# Mutating a minibinder against the Tissierella 26 kDa periplasmic immunogenic protein

Target sequence: MDKRIIRVKGVGKASMTPDQIKININLKSSNASYEKTIEMANKDLENIRRALKSEGFEKEDIKTVNFNVDTKYENETTSFNNYKRKFIGYEVIHSLKIEFENDSQKLGRVLNELTKSKSNPEFSIFYNLKDETEFKNQMLKNAIEDSRRKAIVIAEASGVRLGEILNINYSLDEEKFYSTPLSLQKGMSFISENISIVPEDLKSTDTVDIAWEIEK

Starting binder sequence: SRRRSADDDFAQETIRPSADSSDAITALLLRALALQQRFQRDRGRLQAIIRVTNDDDDDDDDGYTLEVRIVDADNGEPLAFLEMFSTNADPR

Predicted structure:
């Protein structure tokens, strides 16, 4: 009762130009008073909102990713060789993100507003895809095509005929994120009067296992 | 740093731009990208983290300091540090 099959792992590659910029922004506030720490954090957020409103970001476009309040202590050794923790205050780390179209002129203006915001921001810049569906679909299509191409070669070299697909085994990685950090690319990247930063294309692979029936 | 591997693993620069803040940011980012590309050839994915320290002590301008750290995206190891000042009040 042995089935005659050809089992092939297909590997699909895709490359796509990022169409979205994501900026992660971290705001840090510290004070001995809890209420003053929160007040400082709220002022920093409002300063960011004001700075970005000129570039078309409304309140709902500036999303909180994380808001964390910690107590801070310092260890001090006393003259008795005792170990003592000294409370020094509170710290808020407020993580925000904004996302907008891949437009190098707008990126330059957004960065300028962040630097003038008076919020002491820390930020990182990523290029990604607004909708990863097409990128994922292209990799999967390429993986299936690669499996079929290999199966045809194997069948022909073995003197058999490739039959119908019997089984497709595919697993999607739900936590896979497609993004590229800020990078310099050659070409039309530099304009003497304006910032022109062009990301590298996103590249990734997907795989599929397909079993094919052998005919004759 | 004094060792060959230390010079390869860490870079530190201070940039003195002559233009307004937009040109200063561009100059800093371009330098940071060049350093990132140098390290990325031998190391996995890198990240540039930009930190602004706003200066309100001098009411006559909007001074700030830009600091860029190039870090290993997986473990946070620092690989480069760039610093730039944008105030015109003291060009020394």
């Amino acid at each position: 009762m042995d089935k005659r099959i050809i089992r092939v792992k297909g590997v699909g590659k895709a490359s796509m130009t990022p169409d979205q910029i994501k900026i992660n922004i971290n705001l840090k506030s510290s004070n001995a008073s809890y209420e003053k720490t929160i007040e400082m954090a709220n002022k920093d957020l409002e300063n960011i909102r004001r700075a970005l409103k000129s570039e078309g970001f409304e309140k709902e476009d500036i999303k909180t990713v994380n808001f964390n309040v910690d107590t801070k202590y310092e260890n001090e050794t006393t003259s008795f060789n005792n170990y003592k923790r000294k409370f020094i205050g509170y710290e808020v780390i407020h993580s925000l993100k904004i996302e907008f179209e891949n437009d190098s002129q707008k990126l330059g203006r957004v960065l300028n507003e962040l630097t003038k915001s008076k919020s002491n921001p820390e930020f990182s810049i990523f290029y990604n895809l607004k909708d990863e569906t097409e990128f994922k679909n292209q990799m999967l299509k390429n993986a299936i095509e690669d499996s079929r191409r290999k199966a045809i070669v194997i069948a022909e070299a073995s003197g058999v005929r490739l039959g119908e697909i019997l089984n497709i085994n595919y697993s999607l990685d739900e936590e896979k994120f497609y993004s590229t950090p800020l990078s310099l690319q050659k070409g039309m990247s530099f304009i003497s009067e304006n910032i022109s930063i062009v990301p590298e294309d996103l590249k990734s692979t997907d795989t599929v296992d397909i079993a094919w029936e052998i005919e004759k | 740093s004094r060792r060959r591997s230390a010079d390869d693993d860490f870079a530190q620069e201070t940039i003195r731009p002559s233009a307004d803040s937009s040109d200063a940011i561009t100059a800093l980012l371009l330098r940071a990208l060049a350093l990132q590309q140098r390290f990325q050839r031998d190391r996995g994915r890198l990240q540039a983290i930009i930190r602004v320290t706003n200066d309100d002590d001098d009411d006559d301008d909007d001074g700030y300091t830009l600091e860029v750290r190039i870090v290993d995206a997986d473990n946070g190891e620092p690989l480069a540090f760039l610093e730039m000042f944008s105030t015109n009040a003291d060009p020394r």

The site on the Tissierella protein comprised a helix, the loop after it, an exposed strand beginning at E122, and loop residues from P181 to I197. The 92-residue binder laid its first helix against the target's helix and those later loops, while its second strand paired with the target's strand through backbone hydrogen bonds.

All structures here were predicted, and every verdict on binding was computed from them rather than measured. Each mutant was made from, and compared with, the reference, meaning the best design up to that point.

## The strands facing the target's T115

N54S greatly reduced predicted binding. From the binder's second strand, N54 had hydrogen-bonded to the target backbone at T115, K118, S119 and N120 and rested against K118. With serine, the complex could not be modelled reliably. An asparagine amide can both donate and accept hydrogen bonds, and a short hydroxyl probably could not span the same loop.

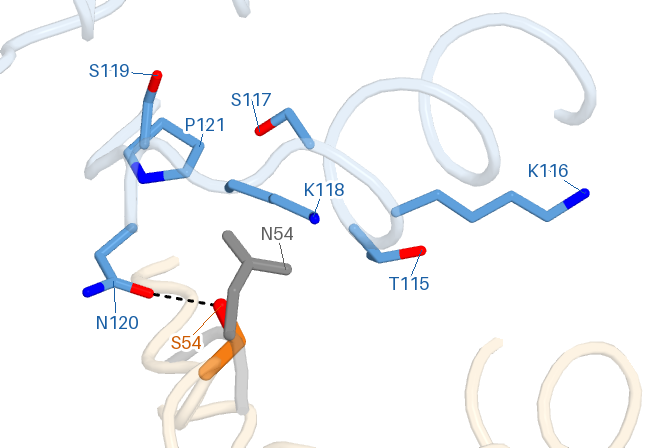
N54S beside target residues T115 to P121, with the old side chain in gray, the new one in orange and the target in blue. These views use one predicted model apiece and draw its polar contacts as dashes; the description keeps to bonds found in a majority of the models.

L66M left predicted binding essentially unchanged. L66, on the binder's third strand, only grazed the target's T115, whereas the longer, flexible methionine lay against it. The closer contact brought no evident gain, and leucine stayed.

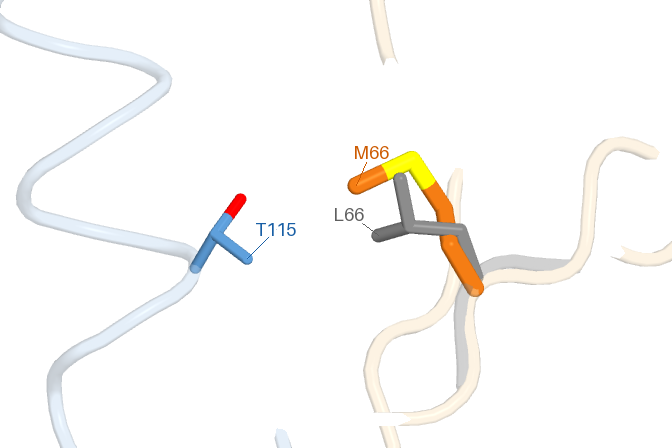
L66M with the target's T115.

Y64F made no appreciable difference to predicted binding. Either ring at this third-strand position sat against the target's T115, so the hydroxyl seemed dispensable in this background. The reference kept tyrosine.

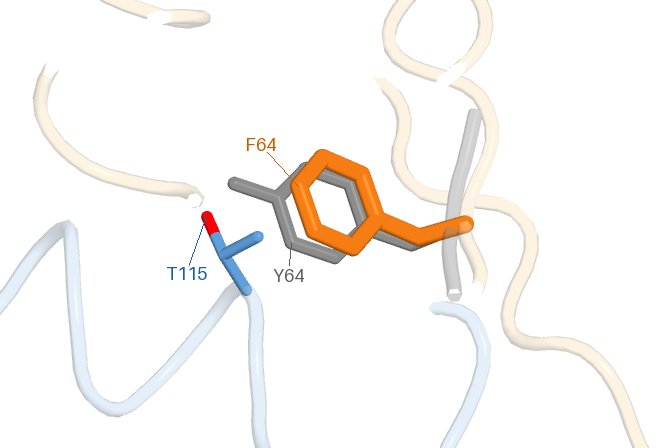
Y64F next to target residue T115.

## The binder helix and its surroundings

The S21L mutant was expected to be a much weaker binder. S21, in the loop leading into the binder's helix, had made a hydrogen bond to the target's N112, and the mutant gave no dependable binding mode. Leucine cannot make that side-chain bond and is much bulkier. Serine also often caps the start of a helix, so several losses may have coincided.

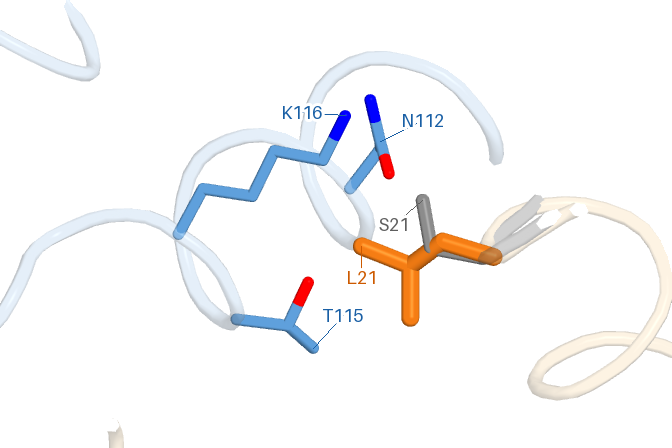
S21L laid onto the earlier design's pose, near target residues N112, T115 and K116.

With Q37E, predicted binding stayed about level. Neither glutamine nor glutamate at this position in the binder's helix held a consistent contact with the target, which probably explains why the new charge mattered so little. It was not retained.

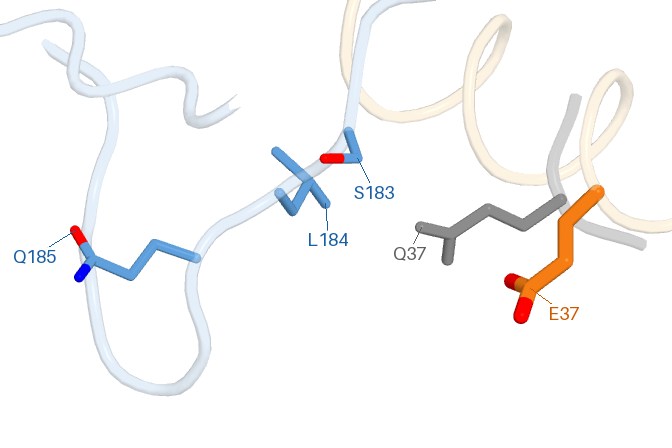
Q37E with the target's S183, L184 and Q185.

L66I, in the neighbouring sheet, left predicted binding where it was. Like methionine, isoleucine turned the binder's glancing touch on the target's T115 into proper packing. The position evidently accepted several aliphatic shapes without favoring one, and the reference was unaltered.

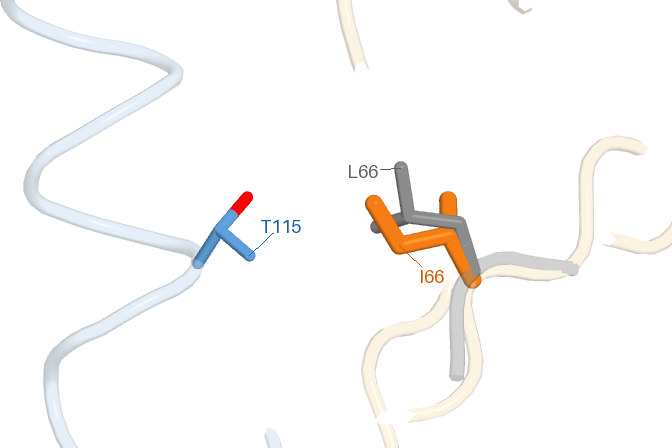
L66I beside the target's T115.

## Along the paired strands

L46F had no clear effect on predicted binding. Leucine, early in the binder's second strand, had brushed the target's P181, and phenylalanine brushed L184 instead as the binder shifted position. Binder residues L29, L30 and Q47 picked up the target's L111, I197 and S124 respectively, while I25 lost L111 and L33 lost L184. These exchanges apparently balanced, and the mutation was set aside.

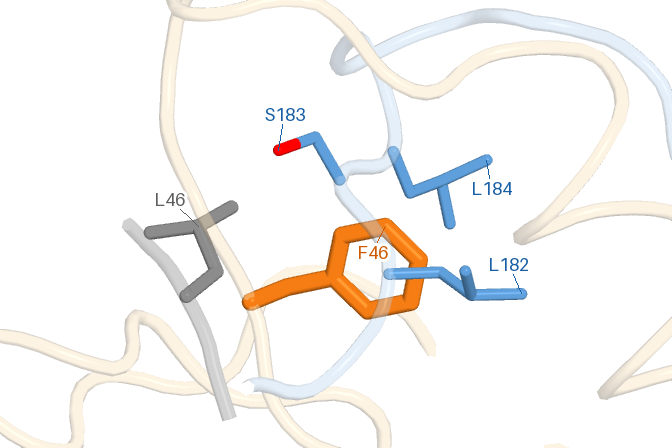
L46F near target residues L182, S183 and L184.

V52Y + D55E + D62E sharply reduced predicted binding. The binder's V52 had nestled against the target's T115 and P121, with a backbone hydrogen bond to P121. In the binder's loop, D55 had skimmed the target's K118 and D62 had formed a salt bridge with it. No trustworthy complex emerged for the mutant. Crowding by a tyrosine in valine's place is a plausible cause, since both acidic replacements kept their charge, but the mutations were not tested separately.

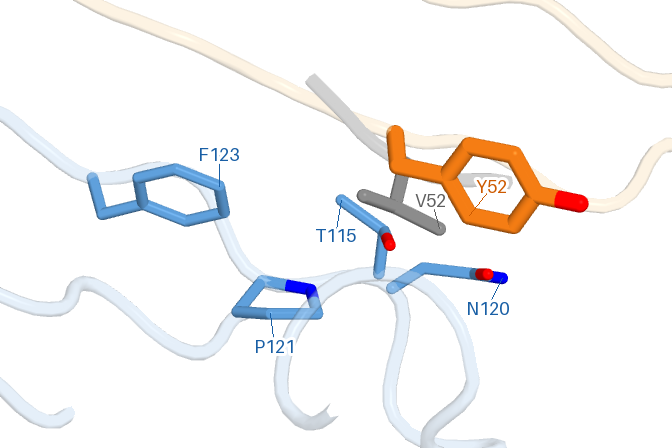
V52Y with the target's T115, N120, P121 and F123.

I49Q was also expected to give a far weaker binder. I49 had lain against the target's E122 in the paired strands, and with glutamine the binder's placement became uncertain. A polar residue might seem a natural neighbour for glutamate, but isoleucine can cover that side chain's nonpolar stem, and its branching favors strand geometry. Losing either property could have unsettled the pairing.

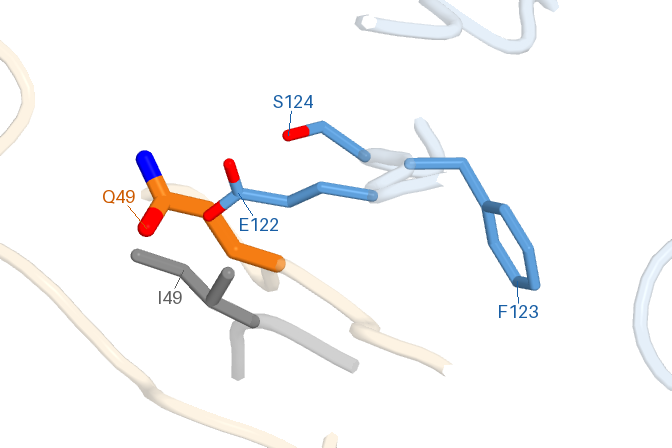
I49Q opposite target residues E122, F123 and S124.

## Where helix and sheet meet the target

S22P improved predicted binding. At the start of the binder's helix, serine had made only marginal contact with the target's N112 and I195. Proline settled against G108 and N112, and the binder's L30 gained contact with I197. Proline is well suited to a helix's first turn, and a glycine on the target leaves room for a ring to approach, so both rigidity and fit may have helped. This mutant became the reference.

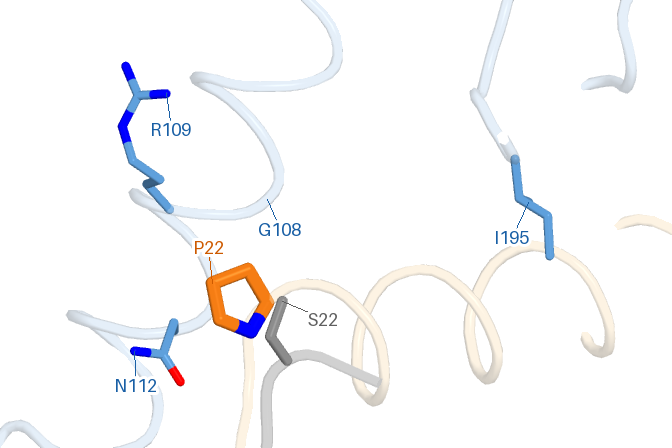
S22P among the target's G108, R109, N112 and I195.

Adding I50F gave what was expected to be a stronger binder. Isoleucine, in the binder's second strand, had packed against the target's F123 and hydrogen-bonded to it backbone to backbone. Phenylalanine preserved both interactions and also reached I125. The binder's L29 gained the target's L107, although L66 lost touch with T115. The larger ring probably filled the hydrophobic space beside the strand pair more completely, and it was carried forward with P22.

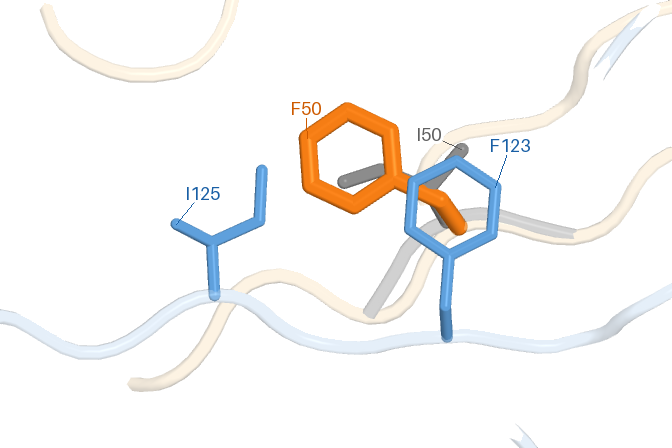
I50F with the target's F123 and I125.

D23R left predicted binding much the same. Neither residue at this position in the binder's helix engaged the target persistently, so reversing the charge seemed to matter little. A new contact between the binder's Q37 and the target's L184 did not change the verdict, and aspartate remained.

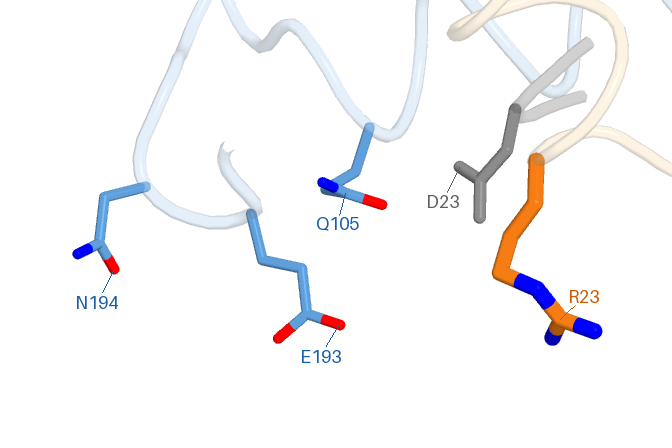
D23R with target residues Q105, E193 and N194.

Predicted binding fell steeply with L30E + Q36D + F50I. In the binder's helix, L30 had rested on the target's I195 and I197, whereas glutamate merely grazed S189, and aspartate lost Q36's faint contact with P181. Restoring isoleucine at position 50 kept the interactions with F123 but gave up I125.

The binder also moved. Its P22 lost the target's R109 and N112 and its L29 lost L107, while R51, V52 and L66 gained E122, F123 and T115 respectively. The reversal of I50F presumably cost something, and a charge facing two isoleucines probably added to it, but the shares could not be separated.

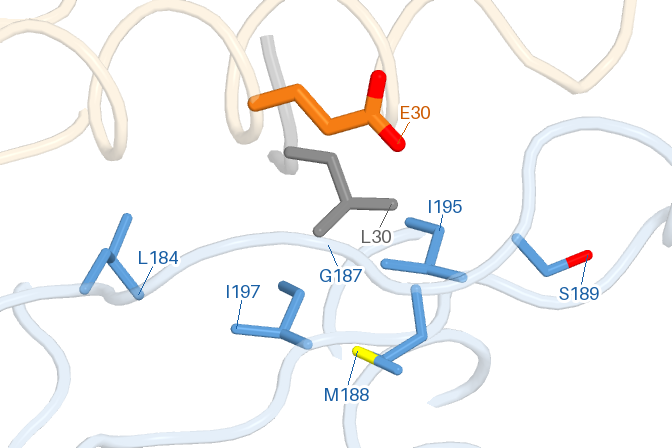
L30E near the target's L184, M188, S189, I195 and I197.

Y64F, now made in the reference carrying P22 and F50, reduced predicted binding. The ring still lay on the target's T115, and the only contact lost was a distant one, between the binder's P22 and the target's R109. The contacts did not really explain why a previously neutral mutation was now unfavorable. Tyrosine was kept.

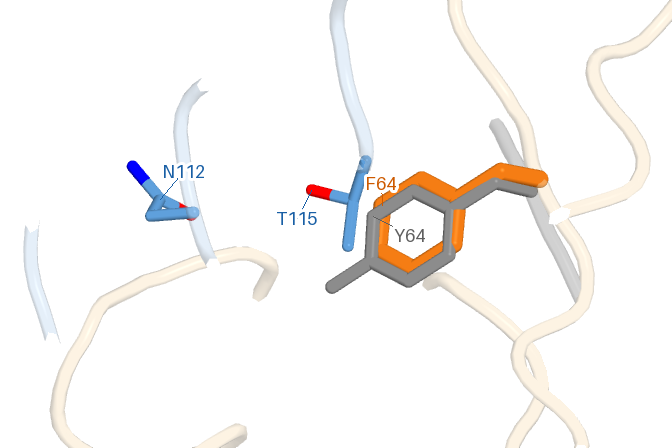
Y64F beside the target's N112 and T115.

## The helix face and the target's loops

T26L + A48L + R51K improved predicted binding. In the binder's helix, T26 had only skirted the target's S104, G108, I195 and I197, whereas leucine packed against G108 and I195. On the second strand, position 48 stayed in light contact with the target's F123 and S124, as did position 51 with P121 and E122. Leucine at 26, more hydrophobic and more helix-friendly than threonine, offered the most visible explanation, though no mutant isolated it. All three mutations entered the reference.

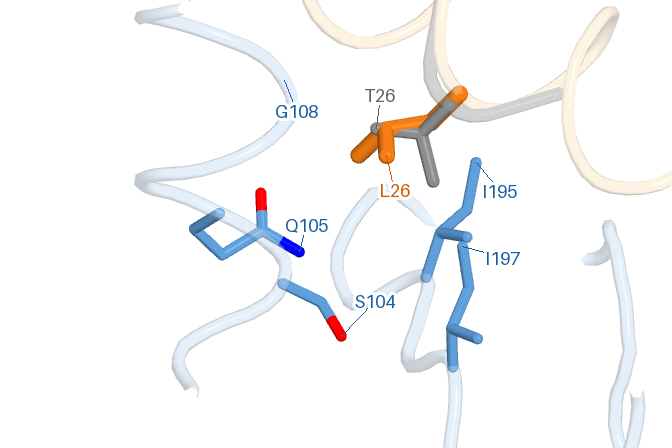
T26L with target residues S104, Q105, G108, I195 and I197.

The L26I + Q36E + N54Q mutant was expected to be a weaker binder. Isoleucine at the binder's position 26 still met the target's G108 and I195. Glutamate at 36 replaced light contacts with L182 and S183 by a hydrogen bond to the L184 backbone, and the binder's K51 gained packing on E122.

Glutamine at 54 kept the bonds to the target's T115 and N120 and still leaned on K118, but lost the bonds to the K118 and S119 backbone. Together with N54S, this suggested that the loop suits asparagine's particular reach, although the other two mutations may have contributed. None was adopted.

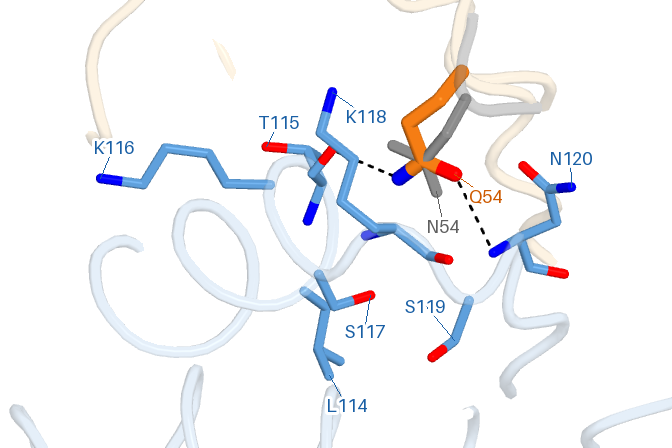
N54Q against the target's L114 to N120.

L33A left predicted binding about unchanged. L33, in the binder's helix, had contacted the target's L182, S183, L184 and I197, while alanine kept only S183 and L184. Elsewhere, the binder's L29 reached I125, L66 reached F123 and D62 regained its salt bridge with K118. These adjustments may have offset the smaller side chain. The reference kept leucine.

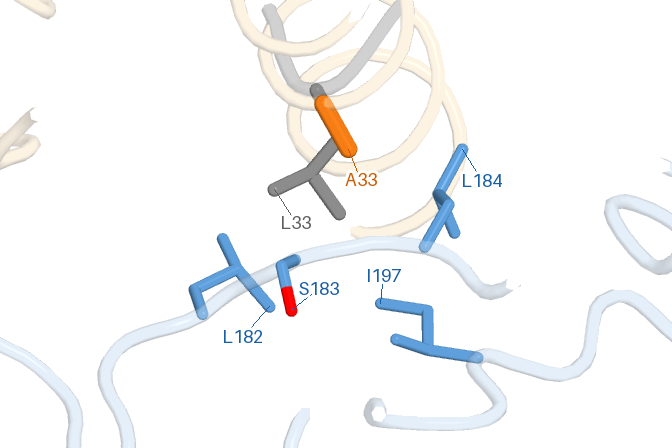
L33A with the target's L182, S183, L184 and I197.

## The resulting complex

The best design overall carried S22P + T26L + A48L + I50F + R51K. It was expected to be a much stronger binder than the starting design, and its interface was modelled with confidence.

Final binder sequence: SRRRSADDDFAQETIRPSADSPDAILALLLRALALQQRFQRDRGRLQLIFKVTNDDDDDDDDGYTLEVRIVDADNGEPLAFLEMFSTNADPR

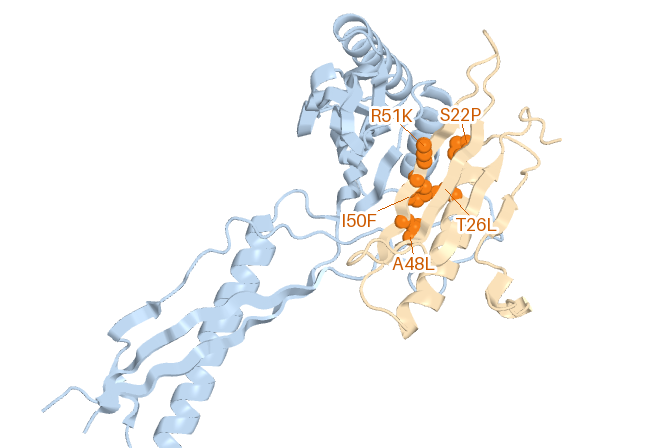
The whole final complex, with the target in pale blue, the binder in pale orange and the side chains that differ from the start as orange spheres.

## What this target asks of a binder

The predictions favored a binder strand paired with the target's P121 to F123, with side chains matched to each neighbour. That meant isoleucine at binder position 49 against E122, phenylalanine at 50 against F123 and I125, and the starting valine at 52 against T115 and P121. Asparagine at 54 suited the target backbone between T115 and N120, and tyrosine was the safer ring at 64, over T115.

For the binder's helix, the models favored serine at 21 just before it, then proline at 22 against the target's G108, R109 and N112. A nonpolar face of I25, L26, L29, L30 and L33 covered the target's G108, L111, L182, L184, M188, I195 and I197. Binder positions 23, 33, 37, 46 and 66 tolerated the replacements tried, and extra contacts there did not in themselves improve predicted binding.

The predictions argued against serine at 54, leucine at 21 and glutamine at 49. They also cautioned against glutamine at 54, a bulky ring at 52 and a charge at 30, although each of those was seen only alongside other mutations.